The target is a YCII-related domain-containing protein from the Terrabacteria group: MALFIVQLRFTDNERRLRVRPKHREYLASLHAAGKLVTAGPWVDDTGALLIYNVADEAELRRLLADDPYTPEDVYEIAELREWRPLFPLSAAGTSSPPSPSSGNAPSPAGQ

The starting design is a 76-residue minibinder: SNFEKYFSEKELEEIFRLSKERVIKEKVSERNFKYVAEANVFDYAKEKGRDEKKIRPAAGAIAAYLAREIAKDLAQ

In silico complex, binder last:
Amino acid sequence: MALFIVQLRFTDNERRLRVRPKHREYLASLHAAGKLVTAGPWVDDTGALLIYNVADEAELRRLLADDPYTPEDVYEIAELREWRPLFPLSAAGTSSPPSPSSGNAPSPAGQ
Amino acid sequence: SNFEKYFSEKELEEIFRLSKERVIKEKVSERNFKYVAEANVFDYAKEKGRDEKKIRPAAGAIAAYLAREIAKDLAQ
Repeated sequence: MALFIVQLRFTDNERRLRVRPKHREYLASLHAAGKLVTAGPWVDDTGALLIYNVADEAELRRLLADDPYTPEDVYEIAELREWRPLFPLSAAGTSSPPSPSSGNAPSPAGQ
Repeated sequence: SNFEKYFSEKELEEIFRLSKERVIKEKVSERNFKYVAEANVFDYAKEKGRDEKKIRPAAGAIAAYLAREIAKDLAQ
């Protein structure tokens, strides 16, 4: 398995926000399948960082092409690099206590 | 054009066909044709047992070429 970072630069904010619910659903499915470690916009909303956990670059490119954003002309790839973390990515959340209730579940992170 | 070192003419035609079919089916914007084509370049290489590292230096250029050819074919 290989870890990749992908940085997006957004090119049309109005069209992006219209598609974003579908994009968020897609990212949530990748996260649930263990293919997406995390994702989120830059603080200024001009782009995003995504971290993928995939077999190789062919899988990464397929997952990018499958993203609902891709047909909509709402981003460019600013960076795509294989990445090696110095620290475990999942260690921060491995011992969460049981949740009491979740009536107001937040939306998954995504762009 | 000069990608014969990486793929035969028949192989490039197949990657073109797959990419064209997909951009039509999914209504992909022209600027993003290259992302679909590049994914198909890598998928085709993997299916044929080719080393991803050997095709990676040319994959972007091949994808850009195929994207332009698809755009020309569709825009007529």

The site on the target includes a helix (E57, A58, R61, R62, A65, D66), flanking loops (A55, D56, D67, P68 and T70 to D73) and the strand residues Y75, I77 and L80. Nothing here is measured: structures and outcomes alike are computed. Each step changes the best design so far, called the parent.

## Step 1: R31K/E52L

What do R31K, in a binder loop, and E52L, in helix 4, do together?

Prediction: The variant is expected to be a much stronger binder and becomes the parent. K31 still touches target D73 but loses the arginine's salt bridges to D73 and E76. E52 hydrogen-bonds to the target backbone but sits near acidic D56 and E57, whereas neutral L52 simply rests on D56. Binder K53 gains a salt bridge to target E82. Relief of charge repulsion is plausible, though neither change is tested alone.

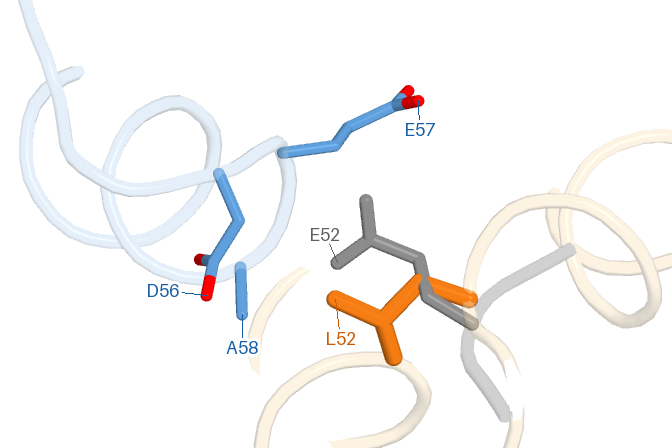
E52L beside target D56, E57 and A58, with the old side chain gray, the new one orange and target residues blue. Dashes in these pictures mark polar contacts in a single prediction; only those that persist from model to model count as bonds in the text.

## Step 2: R22W/D43W

How does the binder fare with R22W in helix 2 and D43W in helix 3?

Prediction: It is predicted to bind far worse, with no reliable placement on the target. In the parent, R22 pairs with target D66 and D43 with target R62. Bulky, neutral tryptophan can form neither salt bridge, and either loss could matter.

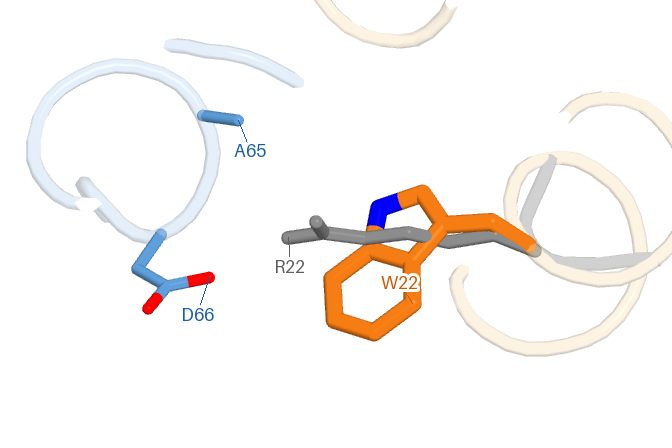
R22W laid onto the parent's pose, with target A65 and D66.

## Step 3: E38R

What follows from the charge reversal E38R in helix 3?

Prediction: Predicted affinity decreases sharply, and the bound arrangement becomes uncertain. E38 forms a salt bridge with target R61, so arginine probably turns attraction into repulsion.

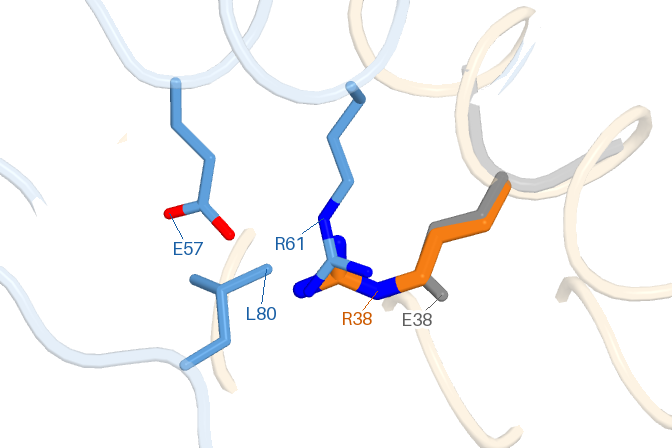
E38R laid onto the parent's pose, with target E57, R61 and L80.

## Step 4: Y35L/K53N

What about Y35L in helix 3 with K53N in helix 4?

Prediction: The pair is predicted to be harmful. L35 keeps target T70 and Y75 but trades I77, including a backbone hydrogen bond, for L64 and A65. N53 loses the salt bridge to target E82. The two effects cannot be separated.

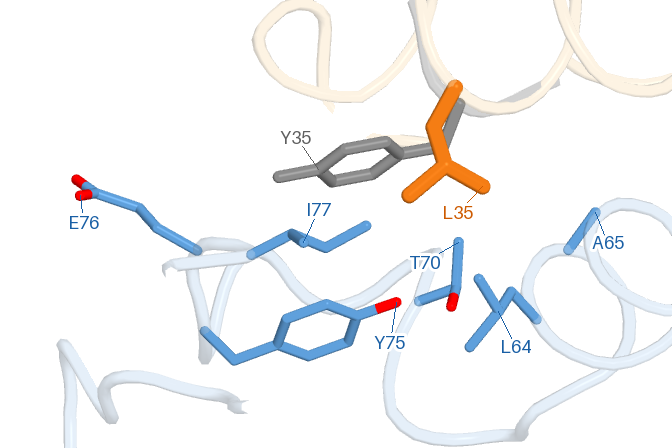
Y35L with target L64, A65, T70, Y75, E76 and I77.

## Step 5: L52M

How does L52M, an exchange of hydrophobic residues in helix 4, turn out?

Prediction: A much weaker binder is expected. L52 rests on target D56, while the methionine variant has no dependable pose. Methionine is longer and more flexible, but the contacts do not explain so large an effect.

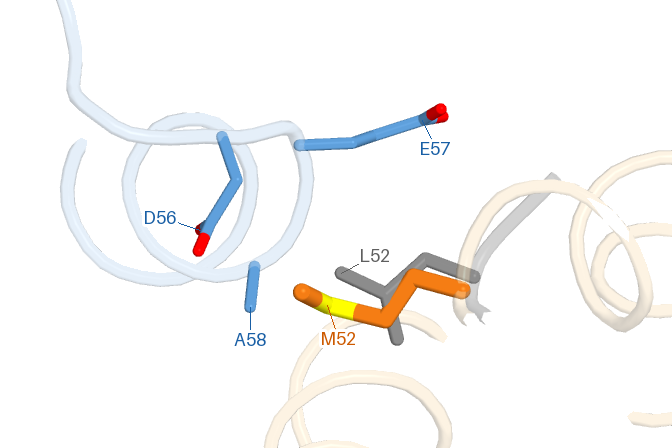
L52M with target D56, E57 and A58.

## Step 6: K46I/R56A

What happens with K46I in helix 3 and R56A in helix 4?

Prediction: The design is predicted to bind much worse and cannot be placed reliably. Binder K46 and R56 form salt bridges with target D56 and E57, respectively. Removing both charges probably leaves this acidic patch without partners.

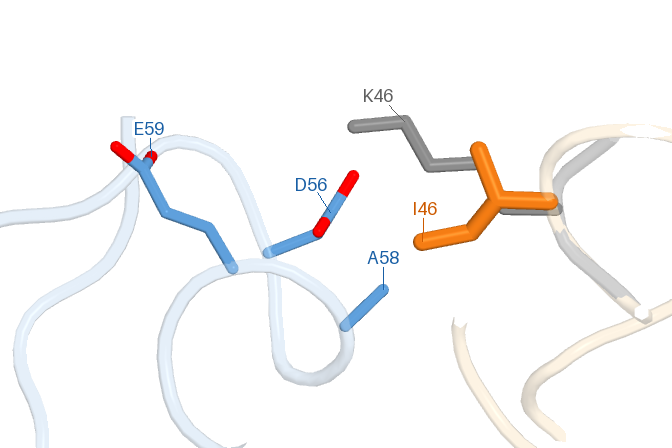
K46I laid onto the parent's pose, with target D56, A58 and E59.

## Step 7: L52P

What does L52P do in helix 4?

Prediction: Predicted affinity falls steeply, leaving no trustworthy complex. Proline removes the leucine that touches target D56 and, lacking a backbone NH, may also distort the helix.

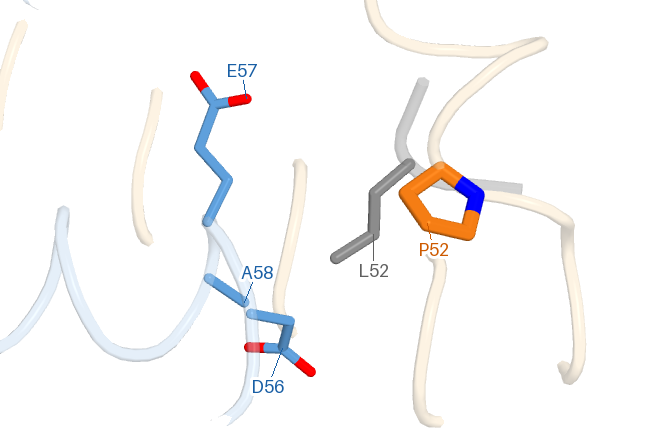
L52P with target D56, E57 and A58.

## Step 8: A39D

How does helix 3 respond to A39D?

Prediction: This change is predicted to be very harmful, and no clear binding mode emerges. A39 lies against target R61. Although aspartate complements that charge, it may be too large or polar for the space, and it favors helices less.

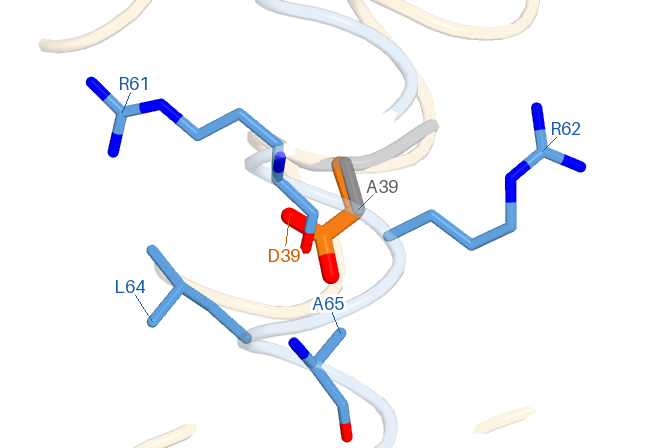
A39D laid onto the parent's pose, with target R61, R62, L64 and A65.

## Step 9: E26R

What follows from the charge reversal E26R in helix 2?

Prediction: The variant is predicted to bind better and becomes the parent. E26 only grazes target P71. R26 lies against D66 and P71 and hydrogen-bonds to the target backbone at A65, D66 and D67, while binder R22 gives up its bond to A65. Arginine's branched tip probably suits this cluster of carbonyl oxygens.

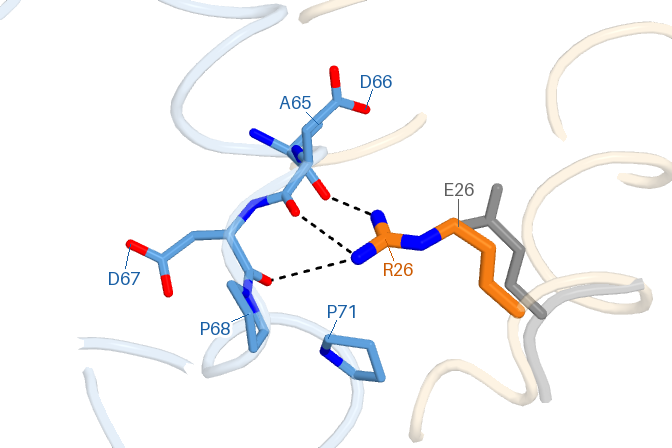
E26R with target A65, D66, D67, P68 and P71.

## Step 10: R26A/A39R

What if R26A in helix 2 accompanies A39R in helix 3?

Prediction: Predicted affinity decreases greatly, and the pose is uncertain. A26 cannot make the arginine's hydrogen bonds, and R39 puts bulk and like charge where alanine meets target R61. Either could be responsible.

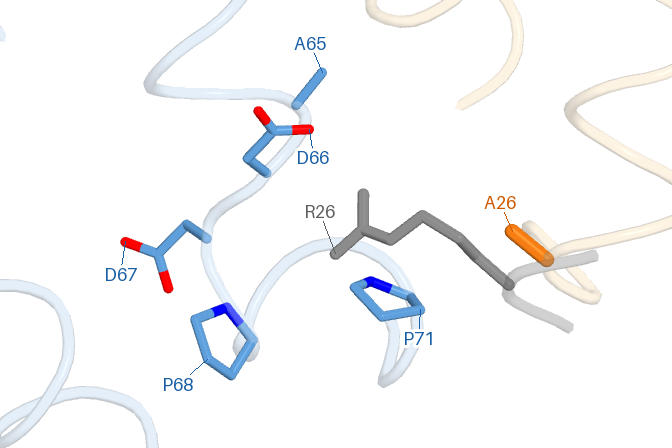
R26A with target A65, D66, D67, P68 and P71.

## Step 11: F42H

Does swapping rings with F42H in helix 3 matter?

Prediction: The result is expected to be a much weaker binder. H42 touches target E57, A58 and R61 just as F42 does, so the contacts give little explanation. Perhaps the smaller, more polar ring covers their nonpolar parts less well.

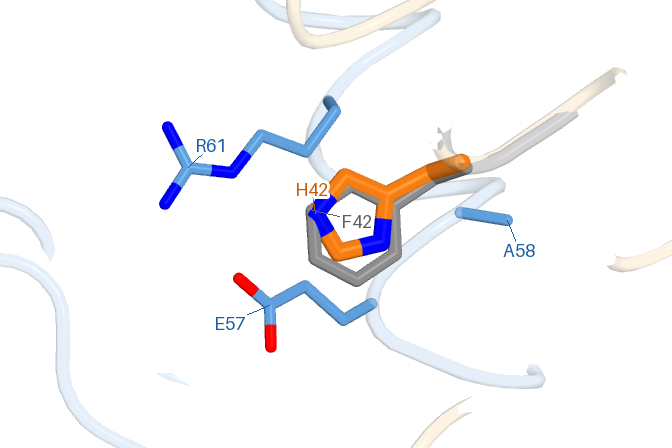
F42H with target E57, A58 and R61.

## Step 12: A39P

What is the effect of A39P in helix 3?

Prediction: The design is predicted to bind far worse, with no settled position on the target. Replacing the alanine against target R61 with proline probably disrupts the helix that also carries binder E38 and F42.

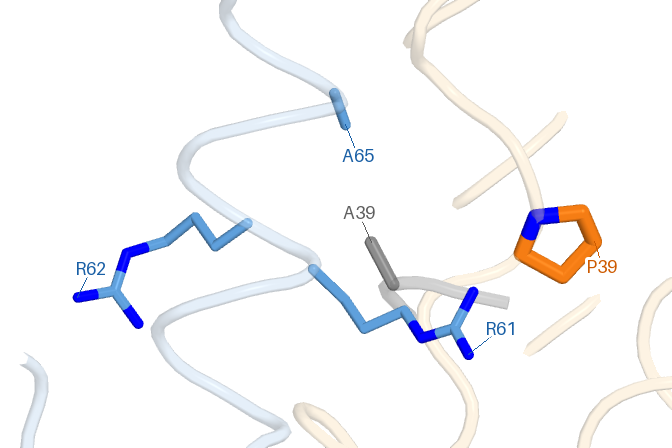
A39P laid onto the parent's pose, with target R61, R62 and A65.

## Step 13: Y35F

What happens when Y35F removes a hydroxyl from helix 3?

Prediction: Predicted affinity drops sharply. F35 loses the hydrogen bond to the backbone of target I77 and extends its contacts from Y75 and I77 to L64, A65 and T70. Binder R26 also loses its bonds to target D66 and D67, suggesting that the repositioned ring disturbs the neighboring interface.

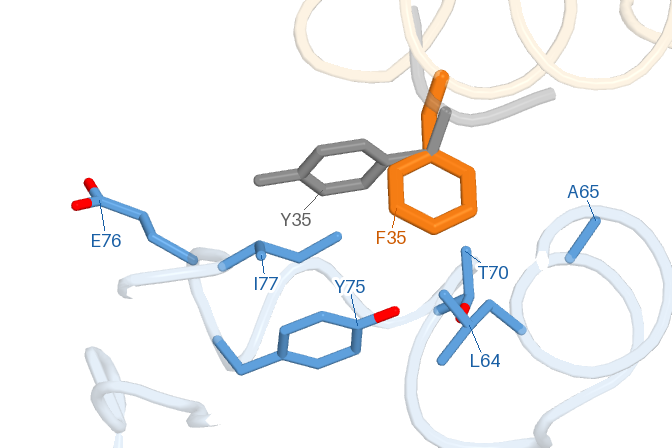
Y35F with target L64, A65, T70, Y75, E76 and I77.

## Step 14: R26K

How does R26K, which keeps the charge in helix 2, compare?

Prediction: It is expected to give a weaker binder. K26 merely brushes target P71, and the backbone hydrogen bonds to A65, D66 and D67 disappear. Arginine's reach and hydrogen-bonding geometry seem to matter beyond its charge.

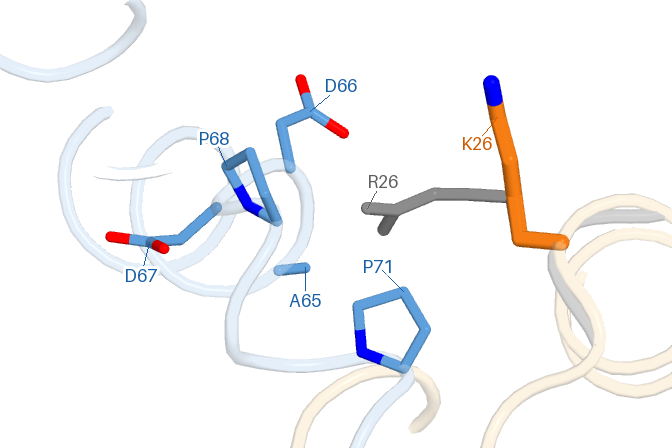
R26K with target A65, D66, D67, P68 and P71.

## Step 15: Y35F/R56K

What does Y35F do alongside R56K in helix 4?

Prediction: Together they are predicted to be very harmful. Binder K56 keeps the salt bridge to target E57, while F35 again loses its hydrogen bond and reaches target L64 and A65. Binder V28 and S29 lose contacts with target P71. Step 13 suggests that Y35F could suffice to explain this.

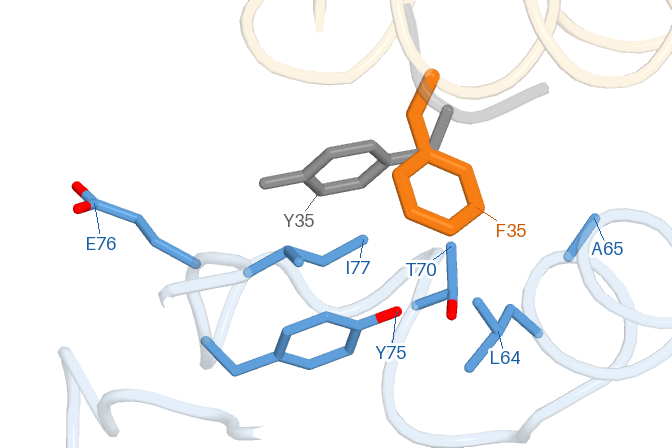
Y35F with target L64, A65, T70, Y75, E76 and I77.

## Step 16: Y35I

What happens when Y35I removes the ring altogether?

Prediction: Predicted affinity increases, and this variant becomes the parent. I35 keeps target Y75 and I77 and adds T70, despite losing tyrosine's hydrogen bond. Unlike leucine and phenylalanine, it does not engage target L64 and A65. Its compact, beta-branched shape may fit this patch without disturbing nearby contacts.

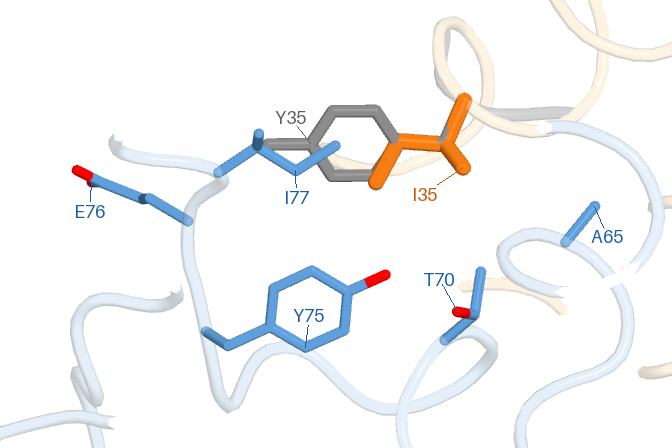
Y35I with target A65, T70, Y75, E76 and I77.

## Step 17: K27T/N32H

How do the binder loop changes K27T and N32H fare?

Prediction: The variant is predicted to bind worse. Position 27 hardly meets target P71 either way. H32 rests on target T70 and P71 but loses the asparagine's backbone hydrogen bonds to T70 and E72. Binder R26 also loses its bonds to target A65 and D66. New contacts from binder R22, I24 and S29 apparently do not compensate, and neither change is isolated.

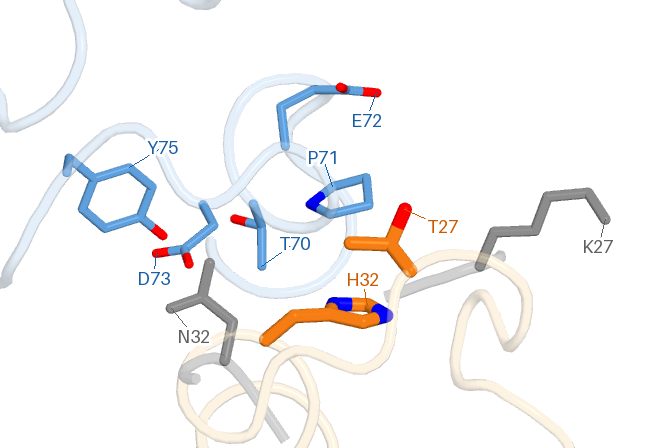
N32H and K27T with target T70, P71, E72, D73 and Y75.

## Step 18: V28W

What does V28W do in the same loop?

Prediction: A much weaker binder is expected. W28 adds target T70 to valine's contact with P71, and binder R22 regains target A65, but binder R26 loses its bonds to A65 and D66. The large ring may push that arginine out of place.

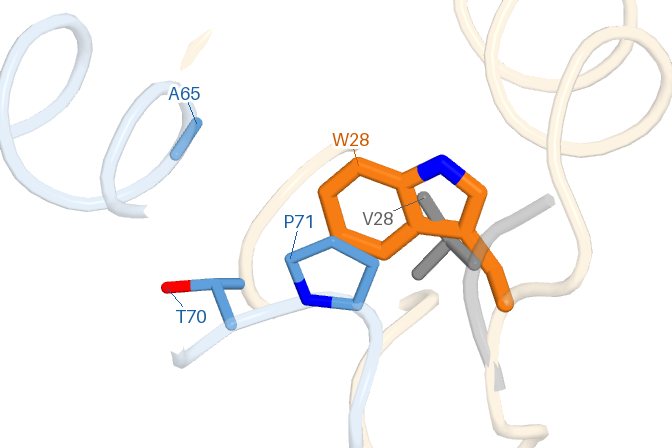
V28W with target A65, T70 and P71.

## Step 19: F42N

How does F42N in helix 3 turn out?

Prediction: Predicted affinity decreases greatly, with no reliable pose. Small, polar asparagine probably cannot replace the broad ring that covers target E57, A58 and R61, consistent with the histidine result.

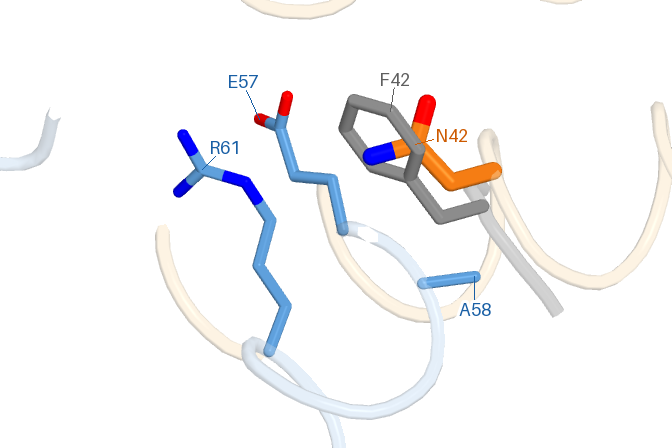
F42N with target E57, A58 and R61.

## The resulting design

The best design comes from step 16. It carries E26R/R31K/Y35I/E52L and is predicted to bind far better than the start.

Its sequence is: SNFEKYFSEKELEEIFRLSKERVIKRKVSEKNFKIVAEANVFDYAKEKGRDLKKIRPAAGAIAAYLAREIAKDLAQ

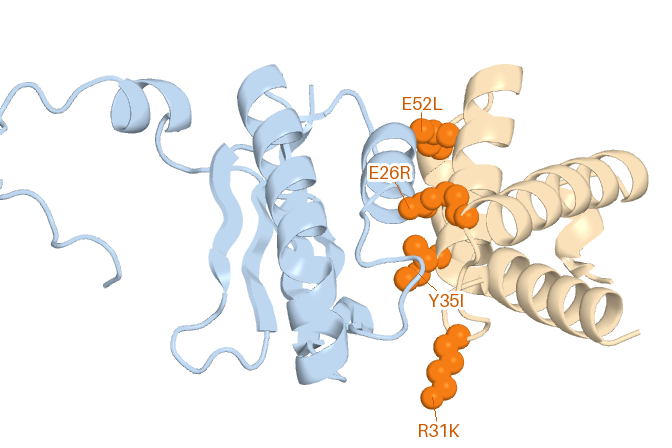
The final complex, with the target pale blue, the binder pale orange and side chains that differ from the start as orange spheres.

## What this target wants

Along the target helix, the predictions favor a binder that surrounds target R61 with acidic E38, small A39 and hydrophobic, aromatic F42. They favor arginine at binder position 26 for the target backbone from A65 to D67, and isoleucine at 35 for target T70, Y75 and I77. Binder V28, S29 and N32 hold the target loop around P71.

Complementary charges complete the modelled interface: binder R22, K31, D43, K46 and R56 pair with target D66, D73, R62, D56 and E57, respectively, though these positions are only tested in combined changes. Beside target D56, leucine is the preferred residue tried at binder position 52.

The predictions argue against proline in the binder's helices, positive charge at 38, larger charged residues at 39, polar replacements at 42, phenylalanine at 35 and bulk at 28. Even R26K and L52M are predicted to weaken binding, so side-chain shape appears to matter alongside charge and hydrophobicity.